Scientist: The target is a C1q domain-containing protein from Euteleostomi: MYFYHFDPARSIFVAPRKGVYSFSFHVVKVYNRQTIQVSLVLNGWPVISAFAGDQDVTREAATNAGLVMMERGDKVYLKLERGNLMGGWKYSTFSGFLVFPL

The starting nanobody, numbered sequentially, is: ELQLVESGGGLVQAGGSLTVSCAASGRMFDVNMMGWSRQAPGKERELVAGITRYGRINYADSVKGRFTISRDNAKNTLYLQMNSLKPEDTAMYYCAAMLEIQGGEGQYIRKFYWGQGTQVTVSG

Computed backbone of the complex, before any changes:
């Protein structure tokens, strides 16, 4: 089993084999009233999203995780759909692993 | 299980219009997201348009304002109406759907299903 820690700003994960993969991510919004939306994107499609923010001026985190079936060559990355992150991606994490091959 | 069958592709002159359809076997109410991708020769497959089960729509910048995605849940059919077609729109158009399926231990897995594609060719 291979466990991956990705650079959220730069990493595109290309599945080396067909299988079920687990992904998780954690991002931190800027200290303002904006909301954020971050998606885990599979081949351009946002498949897992996380949201944070409200009317107050706070630092909040958005996190989500899920299982995704990938074919060999499928690509996964994080996309900031809305809002701004604290220090860019500096305080964010993105990780995953192959649960089992198919 | 879920099968997606595209139809309606063909040859059309630049500036023309064409509608492609995607018939889904099964209940589209269970589908979290549907949409269209396309692949031109020598290029990577790209998302063209998507629609969620709750009706949220997203378009690629290259087609925004020219293409319209819609779904008819009663007919289990997804449509892509393409107007003002350009030679650059020439591609195989694939219908796609994402479902959450049960894994072996009560887990839910996000799985994509793809159709066989329908060819759209835009001549100048």
């Amino acid at each position: 089993m291979y466990f991956y820690h990705f650079d959220p700003a730069r990493s595109i994960f290309v599945a080396p084999r067909k299988g079920v993969y687990s992904f998780s991510f954690h991002v931190v919004k800027v200290y303002n009233r904006q909301t954020i939306q971050v998606s885990l994107v599979l081949n351009g499609w946002p498949v897992i999203s996380a949201f944070a923010g409200d009317q107050d001026v706070t630092r909040e985190a958005a996190t989500n995780a899920g299982l995704v079936m990938m074919e060999r060559g499928d690509k996964v990355y994080l996309k900031l759909e809305r809002g701004n992150l604290m220090g860019g991606w500096k305080y964010s994490t993105f990780s995953g692993f192959l649960v089992f091959p198919l | 299980e879920l099968q997606l069958v595209e139809s309606g592709g063909g040859l059309v002159q630049a500036g023309g219009s064409l509608t492609v359809s995607c018939a889904a076997s099964g209940r589209m109410f269970d589908v979290n997201m549907m949409g269209w991708s396309r692949q031109a020769p020598g290029k990577e497959r790209e998302l063209v348009a998507g629609i969620t089960r709750y009706g949220r729509i997203n378009y690629a910048d290259s087609v925004k304002g020219r293409f319209t995605i819609s779904r008819d849940n009663a007919k289990n059919t997804l449509y892509l109406q393409m107007n003002s077609l350009k030679p650059e729109d020439t591609a195989m158009y694939y219908c796609a759907a994402m479902l959450e399926i049960q894994g072996g231990e009560g887990q839910y897995i996000r799985k994509f299903y793809w159709g066989q594609g329908t060819q759209v060719t835009v001549s100048g």

All structures and binding effects here are computed, so experiments might show something different.

The first edit is R110K. The binder's R110, in CDR3, touches target V47, I48 and V68, hydrogen-bonds to V47's backbone, and pairs its own backbone with those of L67 and M69. What happens to binding?

Colleague: Predicted binding stays about the same, so the starting design remains our template. Lysine keeps the backbone pairing and the contacts with V47 and I48. It loses V68 and the hydrogen bond to V47, which suggests that both are dispensable.

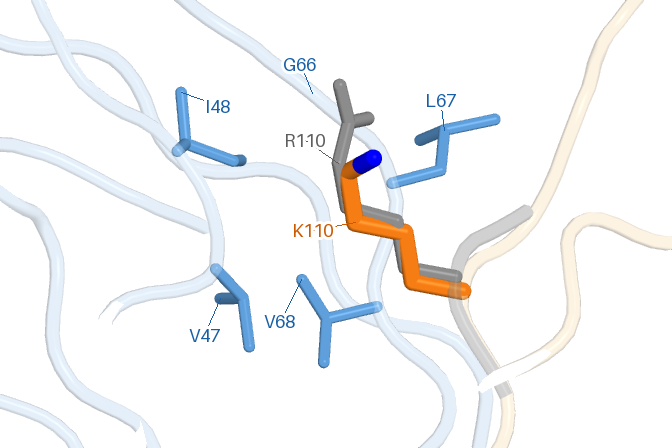
R110K beside target V47, I48, G66, L67 and V68, with the old side chain gray, the new one orange and target residues blue. In every panel, a dashed line is a polar contact in that particular model; the text goes by what most predictions agree on, which may be fewer bonds.

Scientist: Next door, the binder's K111 rests against target M69. Does K111L impair binding?

Colleague: Yes, modelled binding is impaired. The variant has no reliable placement on the target, so contacts can't tell us why.

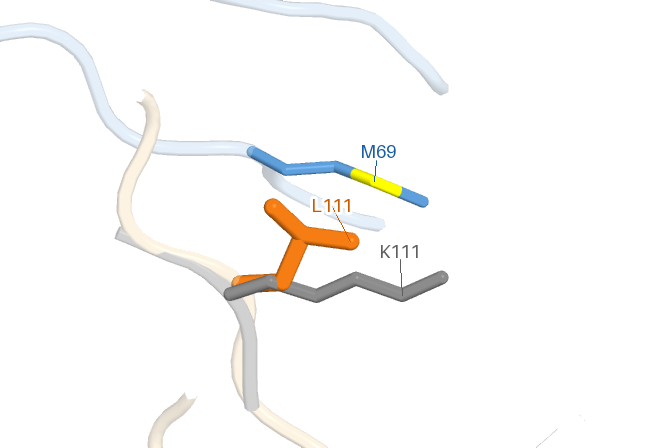
K111L beside target M69.

Scientist: In CDR1, M33 lies against target W45 and P46. How's binding affected by M33E?

Colleague: It isn't, really, in the prediction, and the template stands. Glutamate keeps W45 but loses P46. Binder S37 also loses its hydrogen bond to target W45, and binder M98 leaves target V47. New contacts may compensate: binder R45 meets target N43, and binder L47 forms a backbone hydrogen bond with target G44.

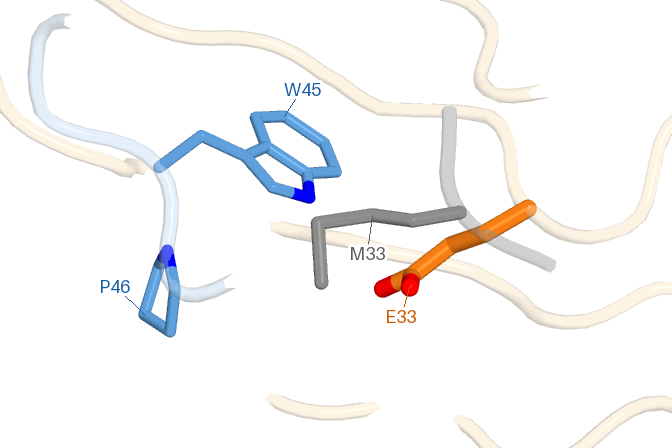
M33E beside target W45 and P46.

Scientist: G35, also in CDR1, only grazes target W45. Could you check whether G35Y gives the target a stronger partner than the template?

Colleague: No, a far weaker one is predicted, with no dependable binding pose. Glycine has no side chain, so I suspect there is no room for a ring this close to W45.

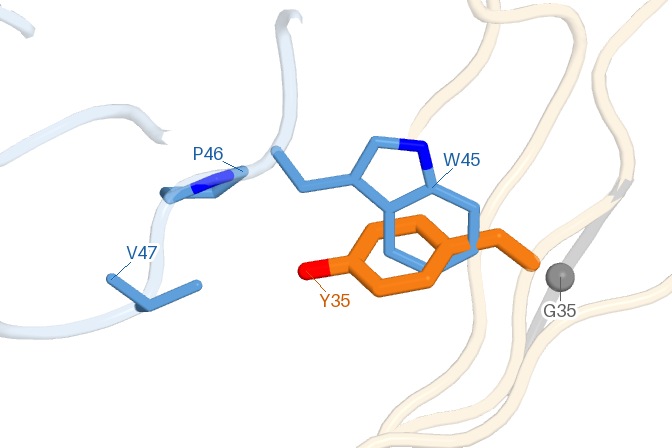
G35Y laid onto the template's pose, with target W45, P46 and V47.

Scientist: I'm thinking about M33I, back at the binder methionine that touches target W45 and P46. Worth it?

Colleague: Probably not; binding is predicted to fall. Isoleucine touches W45 alone. Like glutamate it loses P46, perhaps because it is shorter than methionine, but here no contacts are gained in exchange.

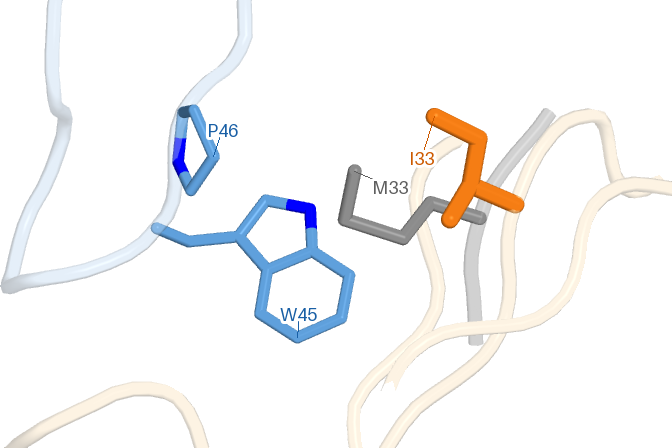
M33I beside target W45 and P46.

Scientist: True or false: K111Y, replacing the binder lysine against target M69, changes binding very little.

Colleague: False; computed binding deteriorates. Tyrosine still touches M69, so the contacts don't explain the drop. Lysine's charge or flexibility may matter.

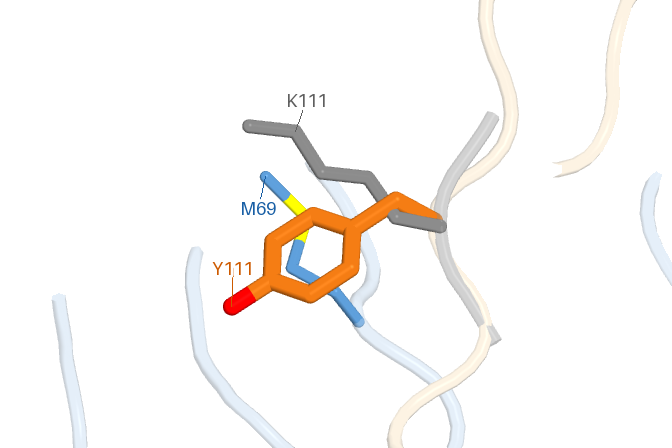
K111Y beside target M69.

Scientist: This round brings G35E, at the binder glycine that brushes target W45. What happens to binding?

Colleague: Predicted binding decreases sharply, and no trustworthy pose emerges. Glutamate and tyrosine differ greatly in chemistry, so added bulk is the likelier shared problem.

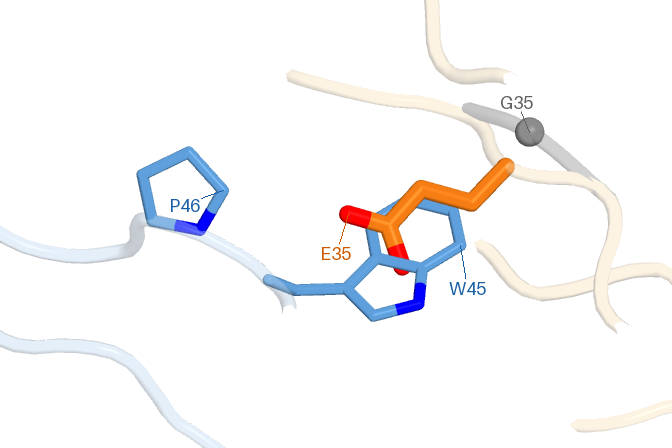
G35E laid onto the template's pose, with target W45 and P46.

Scientist: Does G35Q, putting a neutral amide on the binder at that same spot by target W45, impair binding?

Colleague: Yes, severely, according to the model, and again the pose is uncertain. Removing the charge brings no rescue, which supports the idea that space is the constraint.

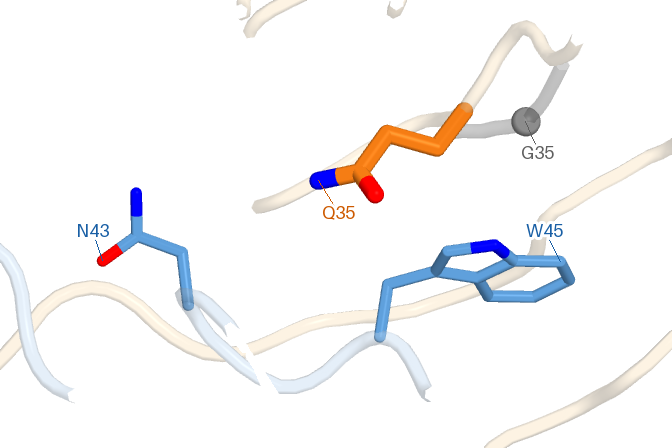
G35Q beside target N43 and W45.

Scientist: E105 in CDR3 has no lasting contact with the target. How's binding affected by E105Y?

Colleague: Positively, in the prediction, so E105Y joins the template. Tyrosine makes no lasting contact either, leaving the gain unexplained. Removing a negative charge or shifting the loop's preferred shape might contribute.

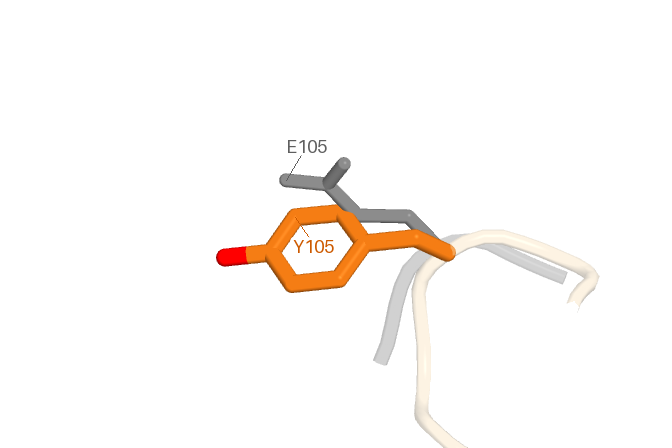
E105Y, with no target residue near enough to draw.

Scientist: G103, in the same binder loop, also lacks a consistent contact. Does G103F give the target a stronger partner than the new template?

Colleague: No, a roughly equivalent one is expected, so the edit isn't kept. The ring reaches target L67 and F100, but binder Q107 loses L67 and binder R110 loses target V68. It seems to trade one set of contacts for another.

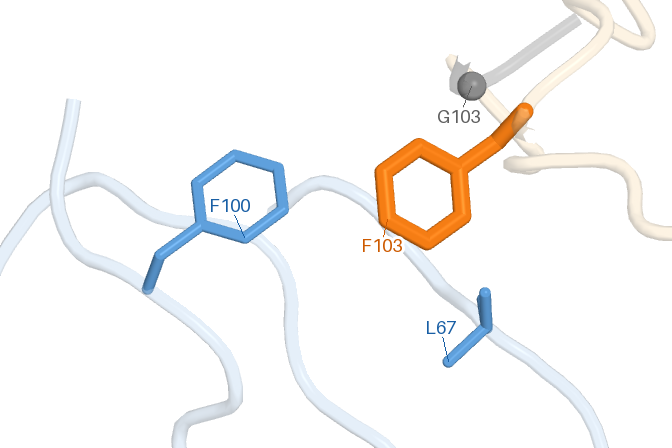
G103F beside target L67 and F100.

Scientist: I'm thinking about K111R, which keeps the binder's positive charge beside target M69. Worth it?

Colleague: Probably not; a fall in binding is predicted. Arginine still touches M69 but brings its charge near target K18, where it may be repelled. That can't account for leucine and tyrosine, though. Together, the three suggest that lysine's particular shape and charge suit this position.

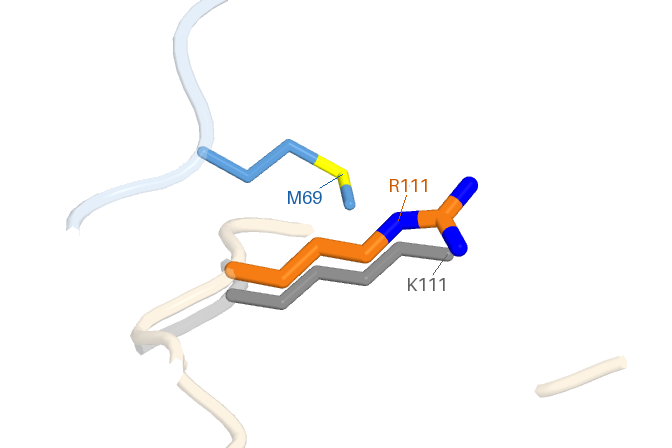
K111R beside target M69.

Scientist: A96, at the base of CDR3, sits against target W45. True or false: A96I changes binding very little.

Colleague: False; modelled binding deteriorates greatly. Isoleucine still touches W45, while binder R110 loses target V68. The larger, branched side chain may keep W45 from settling in, much as I suspect for binder position 35.

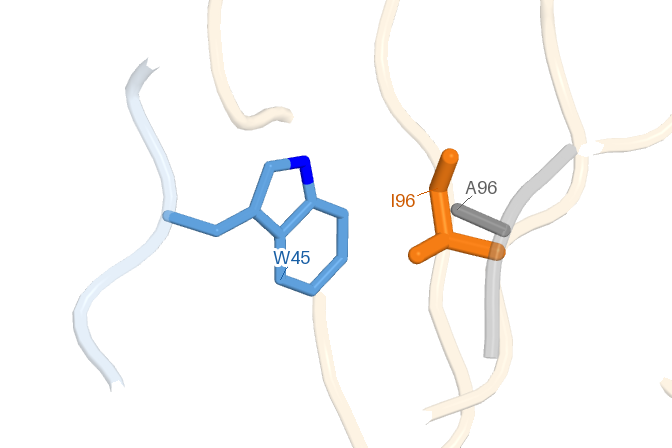
A96I beside target W45.

Scientist: Next is M33E on the template carrying Y105, replacing the methionine against target W45 and P46. What happens to binding?

Colleague: This time predicted binding decreases. The earlier exchange recurs: glutamate loses P46, binder S37 and M98 lose their contacts, and binder R45 and L47 gain theirs. In addition, L47 now touches target P46, and binder R110 loses target V68. Those differences don't clearly explain the result, but an edit that is neutral on one template evidently needn't be on another.

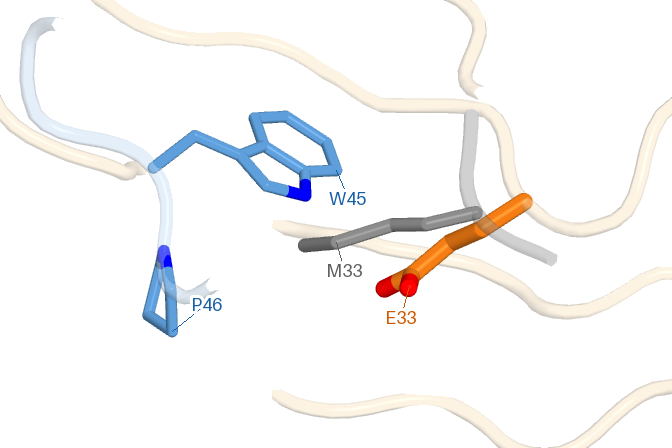
M33E beside target W45 and P46.

Scientist: F112 in CDR3 nestles against target L42, W45 and V47. Does F112M impair binding?

Colleague: No; computed binding is left essentially intact, and the template keeps F112. Methionine reaches all three residues, so this patch seems to need hydrophobic coverage more than an aromatic ring.

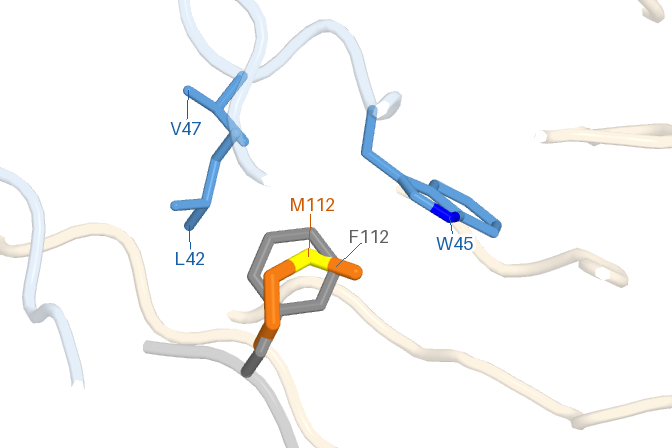
F112M beside target L42, W45 and V47.

Scientist: N58 in CDR2 makes no persistent contact with the target. How's binding affected by N58F?

Colleague: Positively, the model says, and N58F is carried forward with E105Y. Phenylalanine lies against target W45 and P46. Tryptophan and proline both offer ring faces that suit an aromatic partner, so it probably covers nonpolar surface that the small, polar asparagine leaves unused.

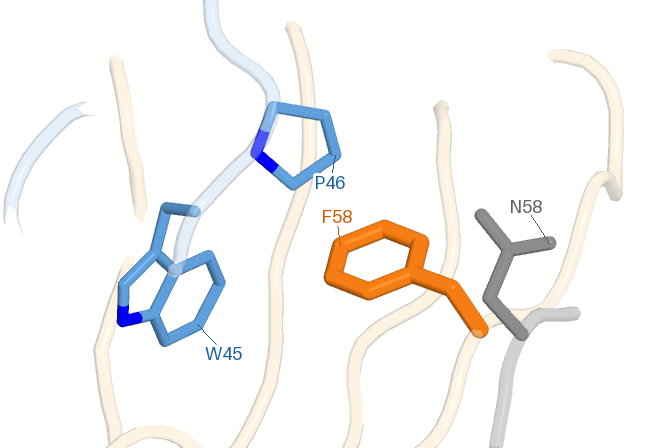
N58F beside target W45 and P46.

Scientist: On this template, binder R110 still touches target V47, I48 and V68 and bonds to the backbones of V47, L67 and M69. Could you check whether R110K makes a stronger partner?

Colleague: No, a comparable one is predicted, so R110 stays. Lysine again keeps the backbone pairing and the packing against V47 and I48, while losing V68 and the bond to V47. A salt bridge appears between binder R56 and target E81, without an evident net benefit.

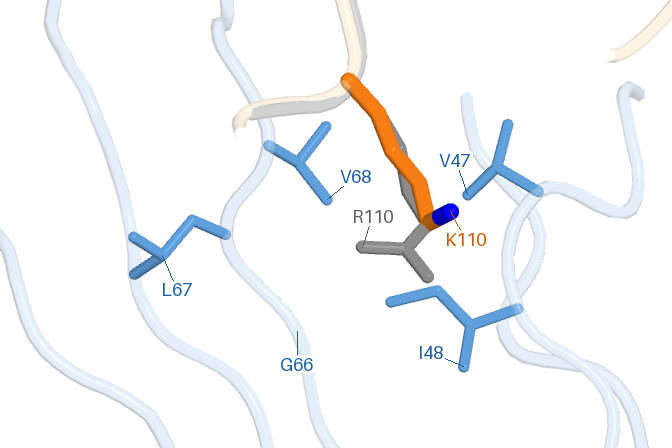
R110K beside target V47, I48, G66, L67 and V68.

Scientist: Which design comes out best overall?

Colleague: E105Y/N58F, which is predicted to bind far better than the start, with moderate confidence in its modelled interface: ELQLVESGGGLVQAGGSLTVSCAASGRMFDVNMMGWSRQAPGKERELVAGITRYGRIFYADSVKGRFTISRDNAKNTLYLQMNSLKPEDTAMYYCAAMLEIQGGYGQYIRKFYWGQGTQVTVSG

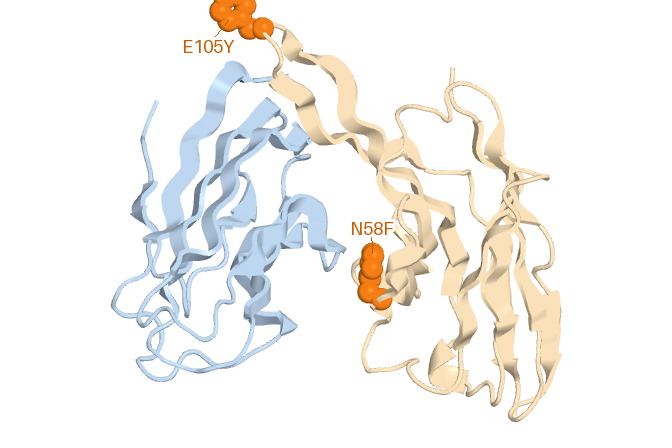
The final complex, with the target pale blue, the binder pale orange and the E105Y/N58F side chains as orange spheres.

Scientist: So what does this target want from a binder?

Colleague: The predictions favor a snug, mostly nonpolar enclosure for target W45. Binder M33, L47, F58, A96, F112 and W114 surround it, and S37 adds a hydrogen bond. On the binder they favor an aromatic ring at 58, methionine at 33, phenylalanine or methionine at 112, and very small residues at 35 and 96.

CDR3 also holds the target strand running from L67 to M69, through Q107, I109, K111 and the backbone of position 110, where arginine and lysine serve about equally. Binder E44 adds a salt bridge to target K75, and tyrosine is preferred to glutamate at binder position 105 for reasons the contacts don't reveal.

The predictions argue against replacing the binder's K111 or M33, and most strongly against adding bulk at G35 or A96.